The target is the winged helix-turn-helix domain-containing protein from Halegenticoccus, possibly one domain of it.

Target sequence: MTRKWDPNGVFDVLADPHVRRILVETRAKRRSVKDLSRICDGSESSIYRRVGVMATHGLLREETKVDREGHHYSVYEPNFETIEVRLNANQLLVTLRQADGSSSTFAEGPESIGGEL

Starting antibody, heavy chain (HC) and light chain (LC), each numbered sequentially: VH: EVQLVESGAEVKKPGASVKVSCKASGYSLTYSLMHWVRQAPGQRLEWMGWIFFVMGTAKYSQKFQDRVTITRDTSASTAYMELSSLRSEDTAIYYCARNRSGDDDTSPIAYFFVIAYWGQGTLVTVSS VL: QSALTQPASVSGSPGQSITISCTGTSSDGEFFYFVSWFQQHPGKAPKLMLYDDSKRPSGVSSRFSGSKSGNTASLTISGLQAEDEADYYCSSLALGGRFVFGGGTKLTVL

Every structure and outcome below was computed, not measured, so nothing said about binding is an experimental finding.

## Step 1

The changes were HC p.Gly26Gln/p.Phe52Ser and LC p.Phe34Leu. Together they made a poorer predicted binder than the starting design, which stayed the current lead. In CDR-H2, HC Phe52 had packed against target Thr56 and His57, whereas Ser52 only grazed Thr56. In CDR-L1, LC Phe34 had covered target Ser45 and Arg49; Leu34 kept only Arg49. HC residue 26, in CDR-H1, made no steady contact either way. The likeliest reason is lost aromatic surface, though the modelled pose also shifted, which blurs the comparison.

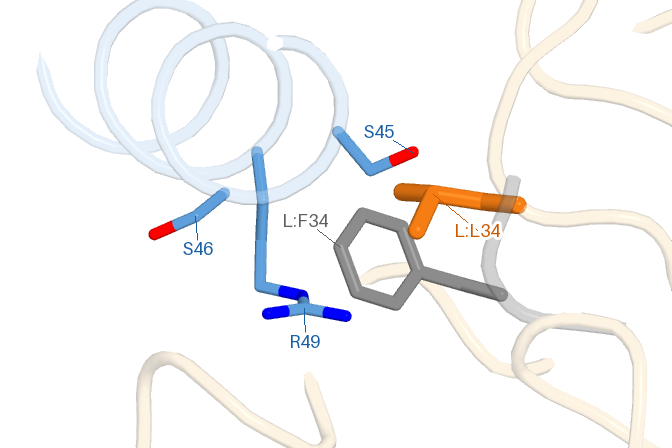
LC p.Phe34Leu near target Ser45, Ser46 and Arg49, with the old side chain in gray, the new one in orange and target residues in blue. Each close-up shows one of several predicted models, with close polar atoms joined by dashes; the text follows the consensus of the predictions, so the two can differ.

## Step 2

Four HC changes came next: p.Trp50Gln/p.Phe52Thr in CDR-H2 and p.Pro108Tyr/p.Ile109Tyr in CDR-H3. Predicted affinity fell by a large margin, and the current lead was kept. Trp50 had packed on target Thr56, but Gln50 touched nothing steadily; Thr52 kept Thr56 and lost His57. Tyr108 exchanged target Asp12 for Asn8, Val13 and Val53. Tyr109 hydrogen-bonded to Asp16 but gave up the backbone hydrogen bond that Ile109 had made to Arg49. Polar side chains replacing aromatic ones in CDR-H2 may have cost the most, but the pose moved and the changes were not separated.

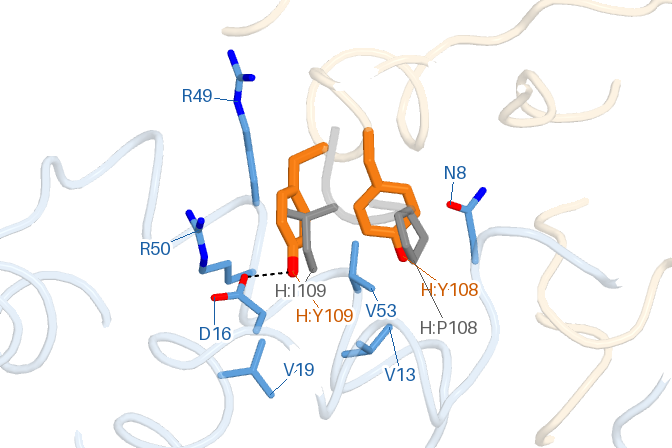
HC p.Pro108Tyr and p.Ile109Tyr near target Asn8, Val13, Asp16, Val19, Arg49, Arg50 and Val53.

## Step 3

HC p.Tyr31Phe/p.Gly102Ser/p.Phe113Met and LC p.Leu95Lys were tried together. The result was a much poorer predicted binder, and the lead did not change. In CDR-H1, Phe31 still packed on target Asp6, Asn8, Gly9 and Glu108, but both hydrogen bonds of Tyr31 were gone: one from its backbone to Asp6, one from its side chain to the backbone of Ala107. In CDR-H3, Met113 kept Val53 and lost Gly52, while Ser102 lost a faint touch on Pro7 and Asn8. In CDR-L3, Lys95 kept its backbone hydrogen bond to Tyr48 but not the packing. Phenylalanine has no hydroxyl, which probably explains the lost Ala107 bond, though not necessarily the whole decline.

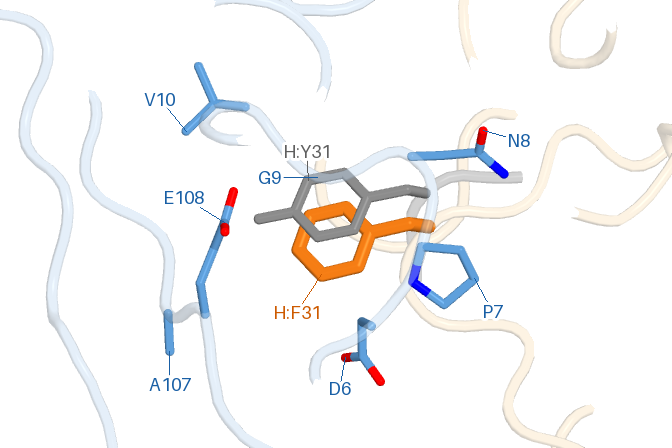
HC p.Tyr31Phe near target Asp6, Pro7, Asn8, Gly9, Val10, Ala107 and Glu108.

## Step 4

This step combined HC p.Tyr31Asn/p.Gly102Pro with LC p.Leu95Arg. Predicted affinity was essentially unchanged, so the current lead stood. Asn31 gave up all of the contacts of Tyr31 and hydrogen-bonded to target His57 instead. LC Arg95 kept the backbone hydrogen bond to Tyr48 and moved its packing from Tyr48 to Tyr73. Pro102 made no steady contact, and unchanged HC Val54 newly packed on Asn8. Gains and losses may simply have offset each other.

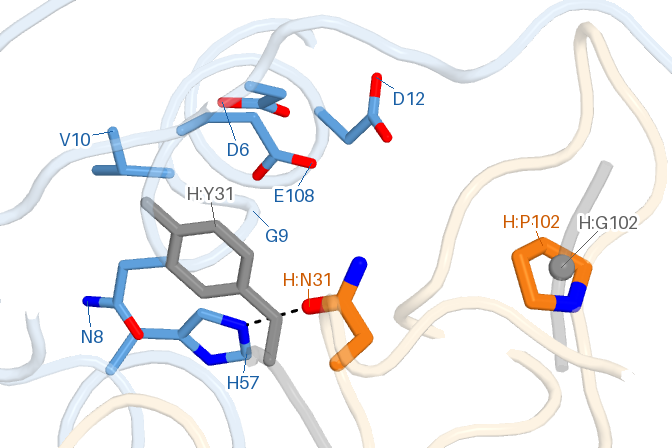
HC p.Tyr31Asn and p.Gly102Pro near target Asp6, Asn8, Gly9, Val10, Asp12, His57 and Glu108.

## Step 5

All three changes were in HC: p.Tyr27Phe/p.Asp103Asn/p.Phe112Tyr. The combination was a poorer predicted binder, and the lead was retained. Residues 27 and 103 made no steady contact before or after. In CDR-H3, Tyr112 kept the packing of Phe112 on target Val53, Thr56 and His57 and added Asn8. Elsewhere, HC Tyr31 lost its hydrogen bond to the backbone of Ala107. That loss may have contributed, but the contacts do not clearly account for the result.

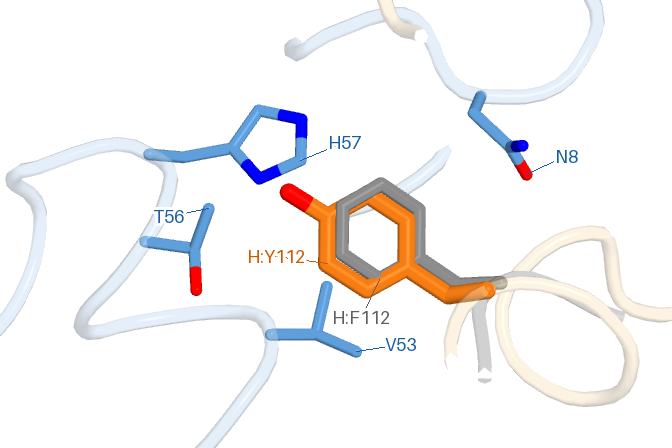
HC p.Phe112Tyr near target Asn8, Val53, Thr56 and His57.

## Step 6

Here HC p.Leu33Val/p.Ser101Asn/p.Gly102Ser was paired with LC p.Phe34Tyr. Predicted affinity dropped sharply, and the current lead remained. The three HC residues had only brushed the target, at Thr56, Asn8 and Pro7, while LC Phe34 had packed on Ser45 and Arg49. The model did not settle on a reliable placement for the new version, so its contacts cannot be read and no cause can be assigned.

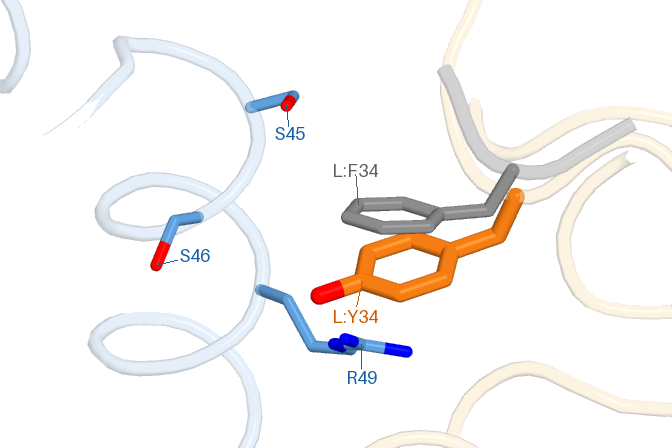
LC p.Phe34Tyr, laid onto the earlier design's pose, near target Ser45, Ser46 and Arg49.

## Step 7

HC p.Tyr31Asn/p.Val54Ala/p.Gly102Pro was tested on the same lead. It ranked level with that lead in the predictions and did not replace it. This time Asn31 packed on target Asp6, Asn8 and Gly9, but made no hydrogen bond. In CDR-H2, Ala54 merely brushed Phe106, where Val54 had packed, as its smaller side chain would suggest. Pro102 packed on Pro7, which may have made up for part of the loss.

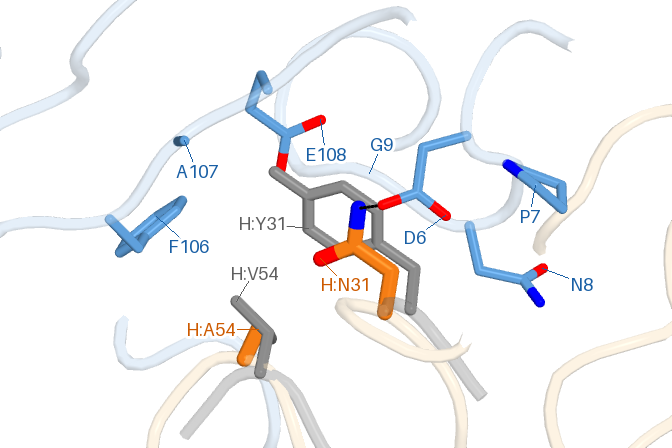
HC p.Tyr31Asn and p.Val54Ala near target Asp6, Pro7, Asn8, Gly9, Phe106, Ala107 and Glu108.

## Step 8

The changes were HC p.Tyr31Asn/p.Pro108Tyr and LC p.Leu95Arg. This was a better predicted binder, and all three were carried forward in a new current lead. Asn31 hydrogen-bonded to the backbone of target Pro7 and Gly9. Tyr108 packed on Gly9, Asp12, Val13 and His57 and hydrogen-bonded to His57, where Pro108 had met only Asp12. LC Arg95 kept its backbone bond to Tyr48, hydrogen-bonded to Thr64 and packed on His72 and Tyr73. Step 4 had paired the same Asn31 and Arg95 with Pro102 and gained nothing, so Tyr108 is a plausible contributor, though it was not tested alone.

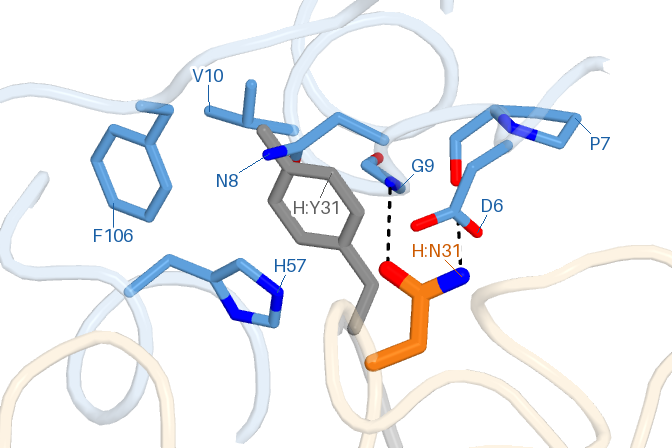
HC p.Tyr31Asn near target Asp6, Pro7, Asn8, Gly9, Val10, His57 and Phe106.

## Step 9

HC p.Met55Leu was joined by LC p.Glu30Arg/p.Gly97Ser. The predictions put it level with the current lead, which was kept. In CDR-H2, Leu55 held the packing on target His57 and Phe106 but lost Gly58. LC Arg30 made no steady contact, like Glu30 before it, and LC Ser97 only grazed Tyr48 and Gly52. LC Tyr33 lost its hydrogen bond and packing at Glu44, while HC Ile109 regained packing on Arg49. Leucine and methionine are both hydrophobic and similar in size, which may be why residue 55 changed so little.

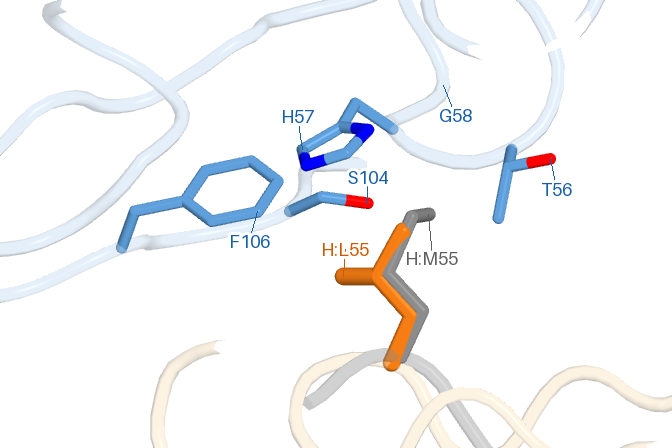
HC p.Met55Leu near target Thr56, His57, Gly58, Ser104 and Phe106.

## Step 10

This step brought together HC p.Val54Arg/p.Met55Tyr/p.Phe113Leu and LC p.Tyr33Met. It was a far poorer predicted binder, leaving the lead in place. New contacts did form: Arg54 added packing on target Asn8, and Tyr55 hydrogen-bonded to the backbone of His57. Leu113, however, exchanged Gly52 for Arg49, and LC Met33 kept Ser45 and Tyr48 but lost both the hydrogen bond to Glu44 and the packing on it. Methionine cannot replace the tyrosine hydroxyl, a probable part of the cost.

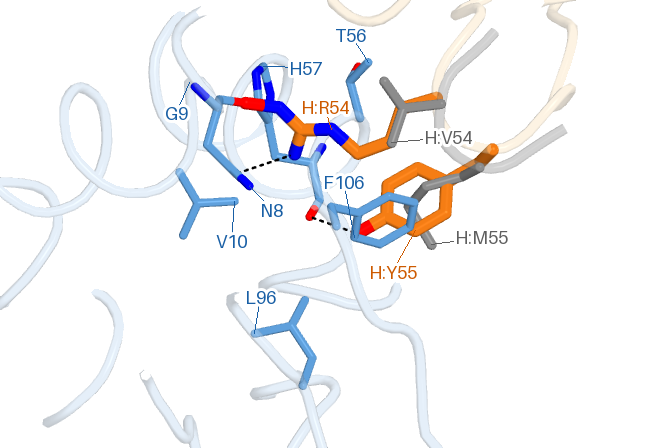
HC p.Met55Tyr and p.Val54Arg near target Asn8, Gly9, Val10, Thr56, His57, Leu96 and Phe106.

## Step 11

HC p.Met55Leu/p.Arg100Pro/p.Ala110Asp was combined with LC p.Ala94Leu. Predicted affinity rose, and all four changes entered a new current lead. In CDR-H3, Asp110 kept the backbone hydrogen bond of Ala110 to target Arg49 and added packing and a salt bridge. Leu55 again held His57 and Phe106. HC residue 100 touched nothing before or after, and LC Leu94 lost a backbone hydrogen bond to Tyr48. The opposite charges of Asp110 and Arg49 offer the clearest likely reason, since Leu55 had brought no gain in the step 9 combination.

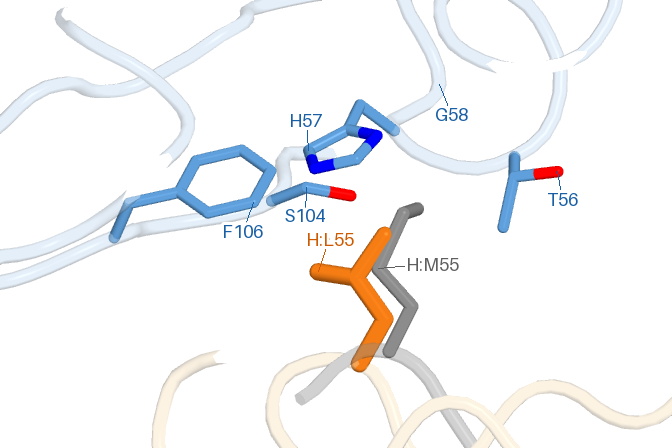
HC p.Met55Leu near target Thr56, His57, Gly58, Ser104 and Phe106.

## Step 12

The set was HC p.Leu55Ser/p.Tyr108Trp and LC p.Tyr33Phe/p.Leu94Asn. Its predicted affinity was much lower, so the lead held. Ser55 lost the packing on target His57 and Phe106. Trp108 gained Val53 but lost Gly9 and the hydrogen bond to His57. LC Phe33 lost its contacts with Glu44, although LC Asn94 regained a backbone hydrogen bond to Tyr48. Serine is small and polar, a poor replacement for leucine beside Phe106, and this may be one of several causes.

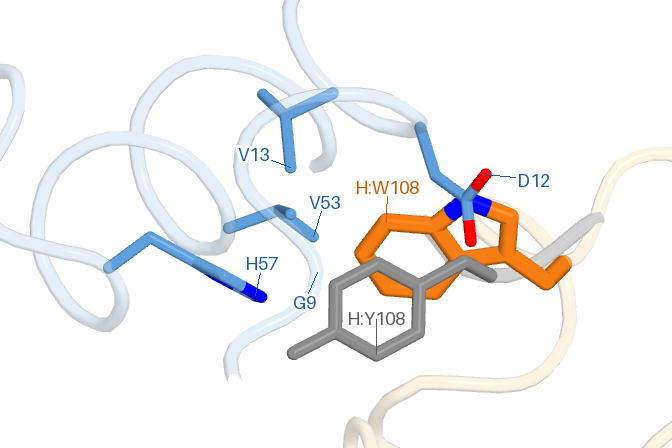
HC p.Tyr108Trp near target Gly9, Asp12, Val13, Val53 and His57.

## Step 13

HC p.Leu29Val was made with LC p.Gly29Val/p.Glu30Arg/p.Arg95Phe. The outcome was a poorer predicted binder, and the current lead stayed. LC Phe95 still packed on target Tyr48 and Ser74 and reached Val33 and Tyr76, but it lost His72, including the hydrogen bond to its backbone, and Tyr73. LC Arg30 lost the hydrogen bond that Glu30 had made to Tyr48. HC residue 29 made no steady contact, and LC Val29 lost a faint touch on His71 and His72. Phenylalanine's side chain cannot hydrogen-bond as arginine's does, which probably mattered.

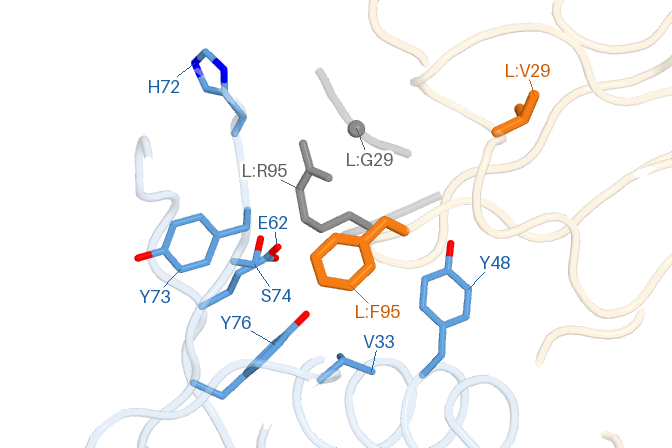
LC p.Arg95Phe and p.Gly29Val near target Val33, Tyr48, Glu62, His72, Tyr73, Ser74 and Tyr76.

## Step 14

The changes were HC p.Leu33Phe/p.Thr57Tyr/p.Tyr108Phe and LC p.Arg95Lys. Predicted affinity fell steeply, and the lead was unchanged. HC Phe33 packed on target Thr56 and HC Tyr57 on Arg3, both new contacts. Against that, Phe108 kept Asp12 and Val13 but lost Gly9 and His57, and LC Lys95 only skimmed Tyr48, His72 and Ser74. Losing the hydroxyl at HC 108 may have hurt, but the pose shifted as well.

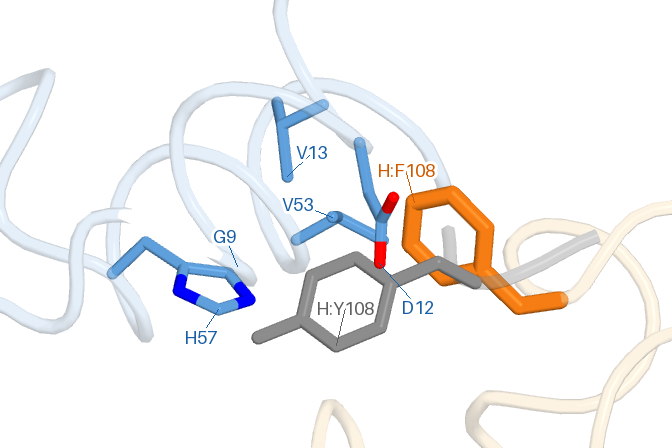
HC p.Tyr108Phe near target Gly9, Asp12, Val13, Val53 and His57.

## Step 15

HC p.Ser28His/p.Trp50Ser/p.Phe113Trp and LC p.Asp28Asn were introduced together. They gave a poorer predicted binder, and the current lead was kept. His28 retained the hydrogen bond to target Asp6 and added packing; Trp113 gained contacts with Arg49; LC Asn28 matched Asp28 at His72. Ser50, however, lost the packing of Trp50 on Thr56, and HC Asp110 lost its backbone hydrogen bond to Arg49 and its packing there. Serine's small size probably left Thr56 uncovered.

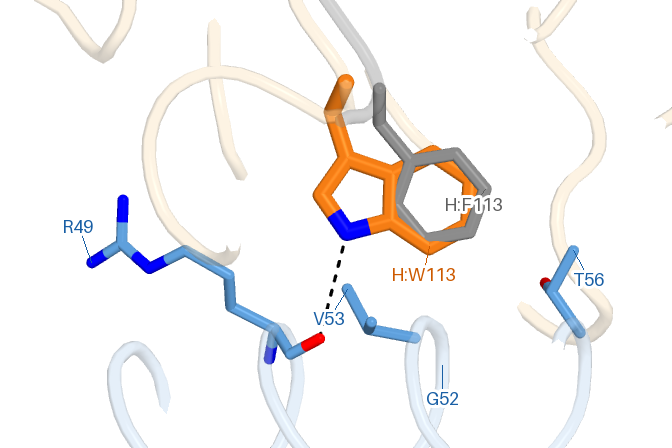
HC p.Phe113Trp near target Arg49, Gly52, Val53 and Thr56.

## The final design

The best design overall was the lead from step 11, predicted to bind far better than the start. It carries HC p.Tyr31Asn/p.Met55Leu/p.Arg100Pro/p.Pro108Tyr/p.Ala110Asp and LC p.Ala94Leu/p.Leu95Arg.

Final sequence: VH: EVQLVESGAEVKKPGASVKVSCKASGYSLTNSLMHWVRQAPGQRLEWMGWIFFVLGTAKYSQKFQDRVTITRDTSASTAYMELSSLRSEDTAIYYCARNPSGDDDTSYIDYFFVIAYWGQGTLVTVSS VL: QSALTQPASVSGSPGQSITISCTGTSSDGEFFYFVSWFQQHPGKAPKLMLYDDSKRPSGVSSRFSGSKSGNTASLTISGLQAEDEADYYCSSLLRGGRFVFGGGTKLTVL

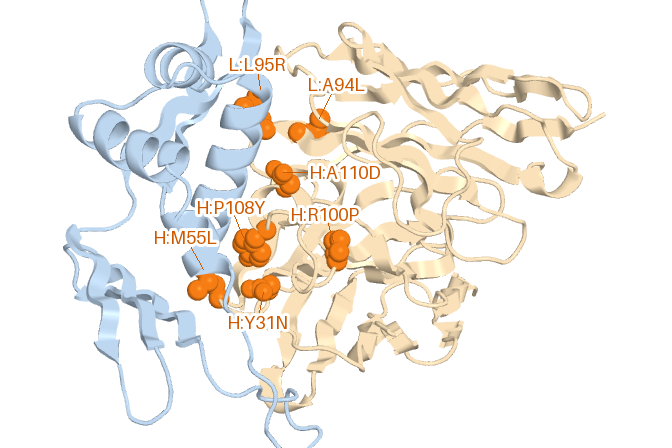
The whole final complex, with the target in pale blue, the binder in pale orange and the side chains that differ from the start as orange spheres.

## What this target wants from a binder

The predictions favor a hydrophobic, largely aromatic HC surface over target Val53, Thr56, His57 and Phe106. Trp50, Phe52, Phe112 and Phe113 supply much of it, and every replacement tried at these positions came in a set that ranked lower. At HC 55, leucine or methionine served, while sets with serine or tyrosine fell far behind.

HC 108 appears to suit tyrosine, which both packs on and hydrogen-bonds to His57; sets with tryptophan or phenylalanine there did worse. Tyrosine alone was not enough, as step 2 showed. HC 31 accepted asparagine in three sets, only one of which improved.

Arg49 favors acidic partners: HC Asp110 and LC Asp52, the latter never varied, both form salt bridges with it. On the light chain, Tyr33 is best kept for Glu44 and Phe34 for Ser45 and Arg49. Arginine looks preferable at LC 95, where sets with lysine or phenylalanine lost ground.

What the predictions advise against is small or polar side chains in the aromatic patch, and removing hydroxyls that bond to Glu44 or His57. Because changes were always made in groups, each of these lessons is a tendency rather than a proven effect of a single residue.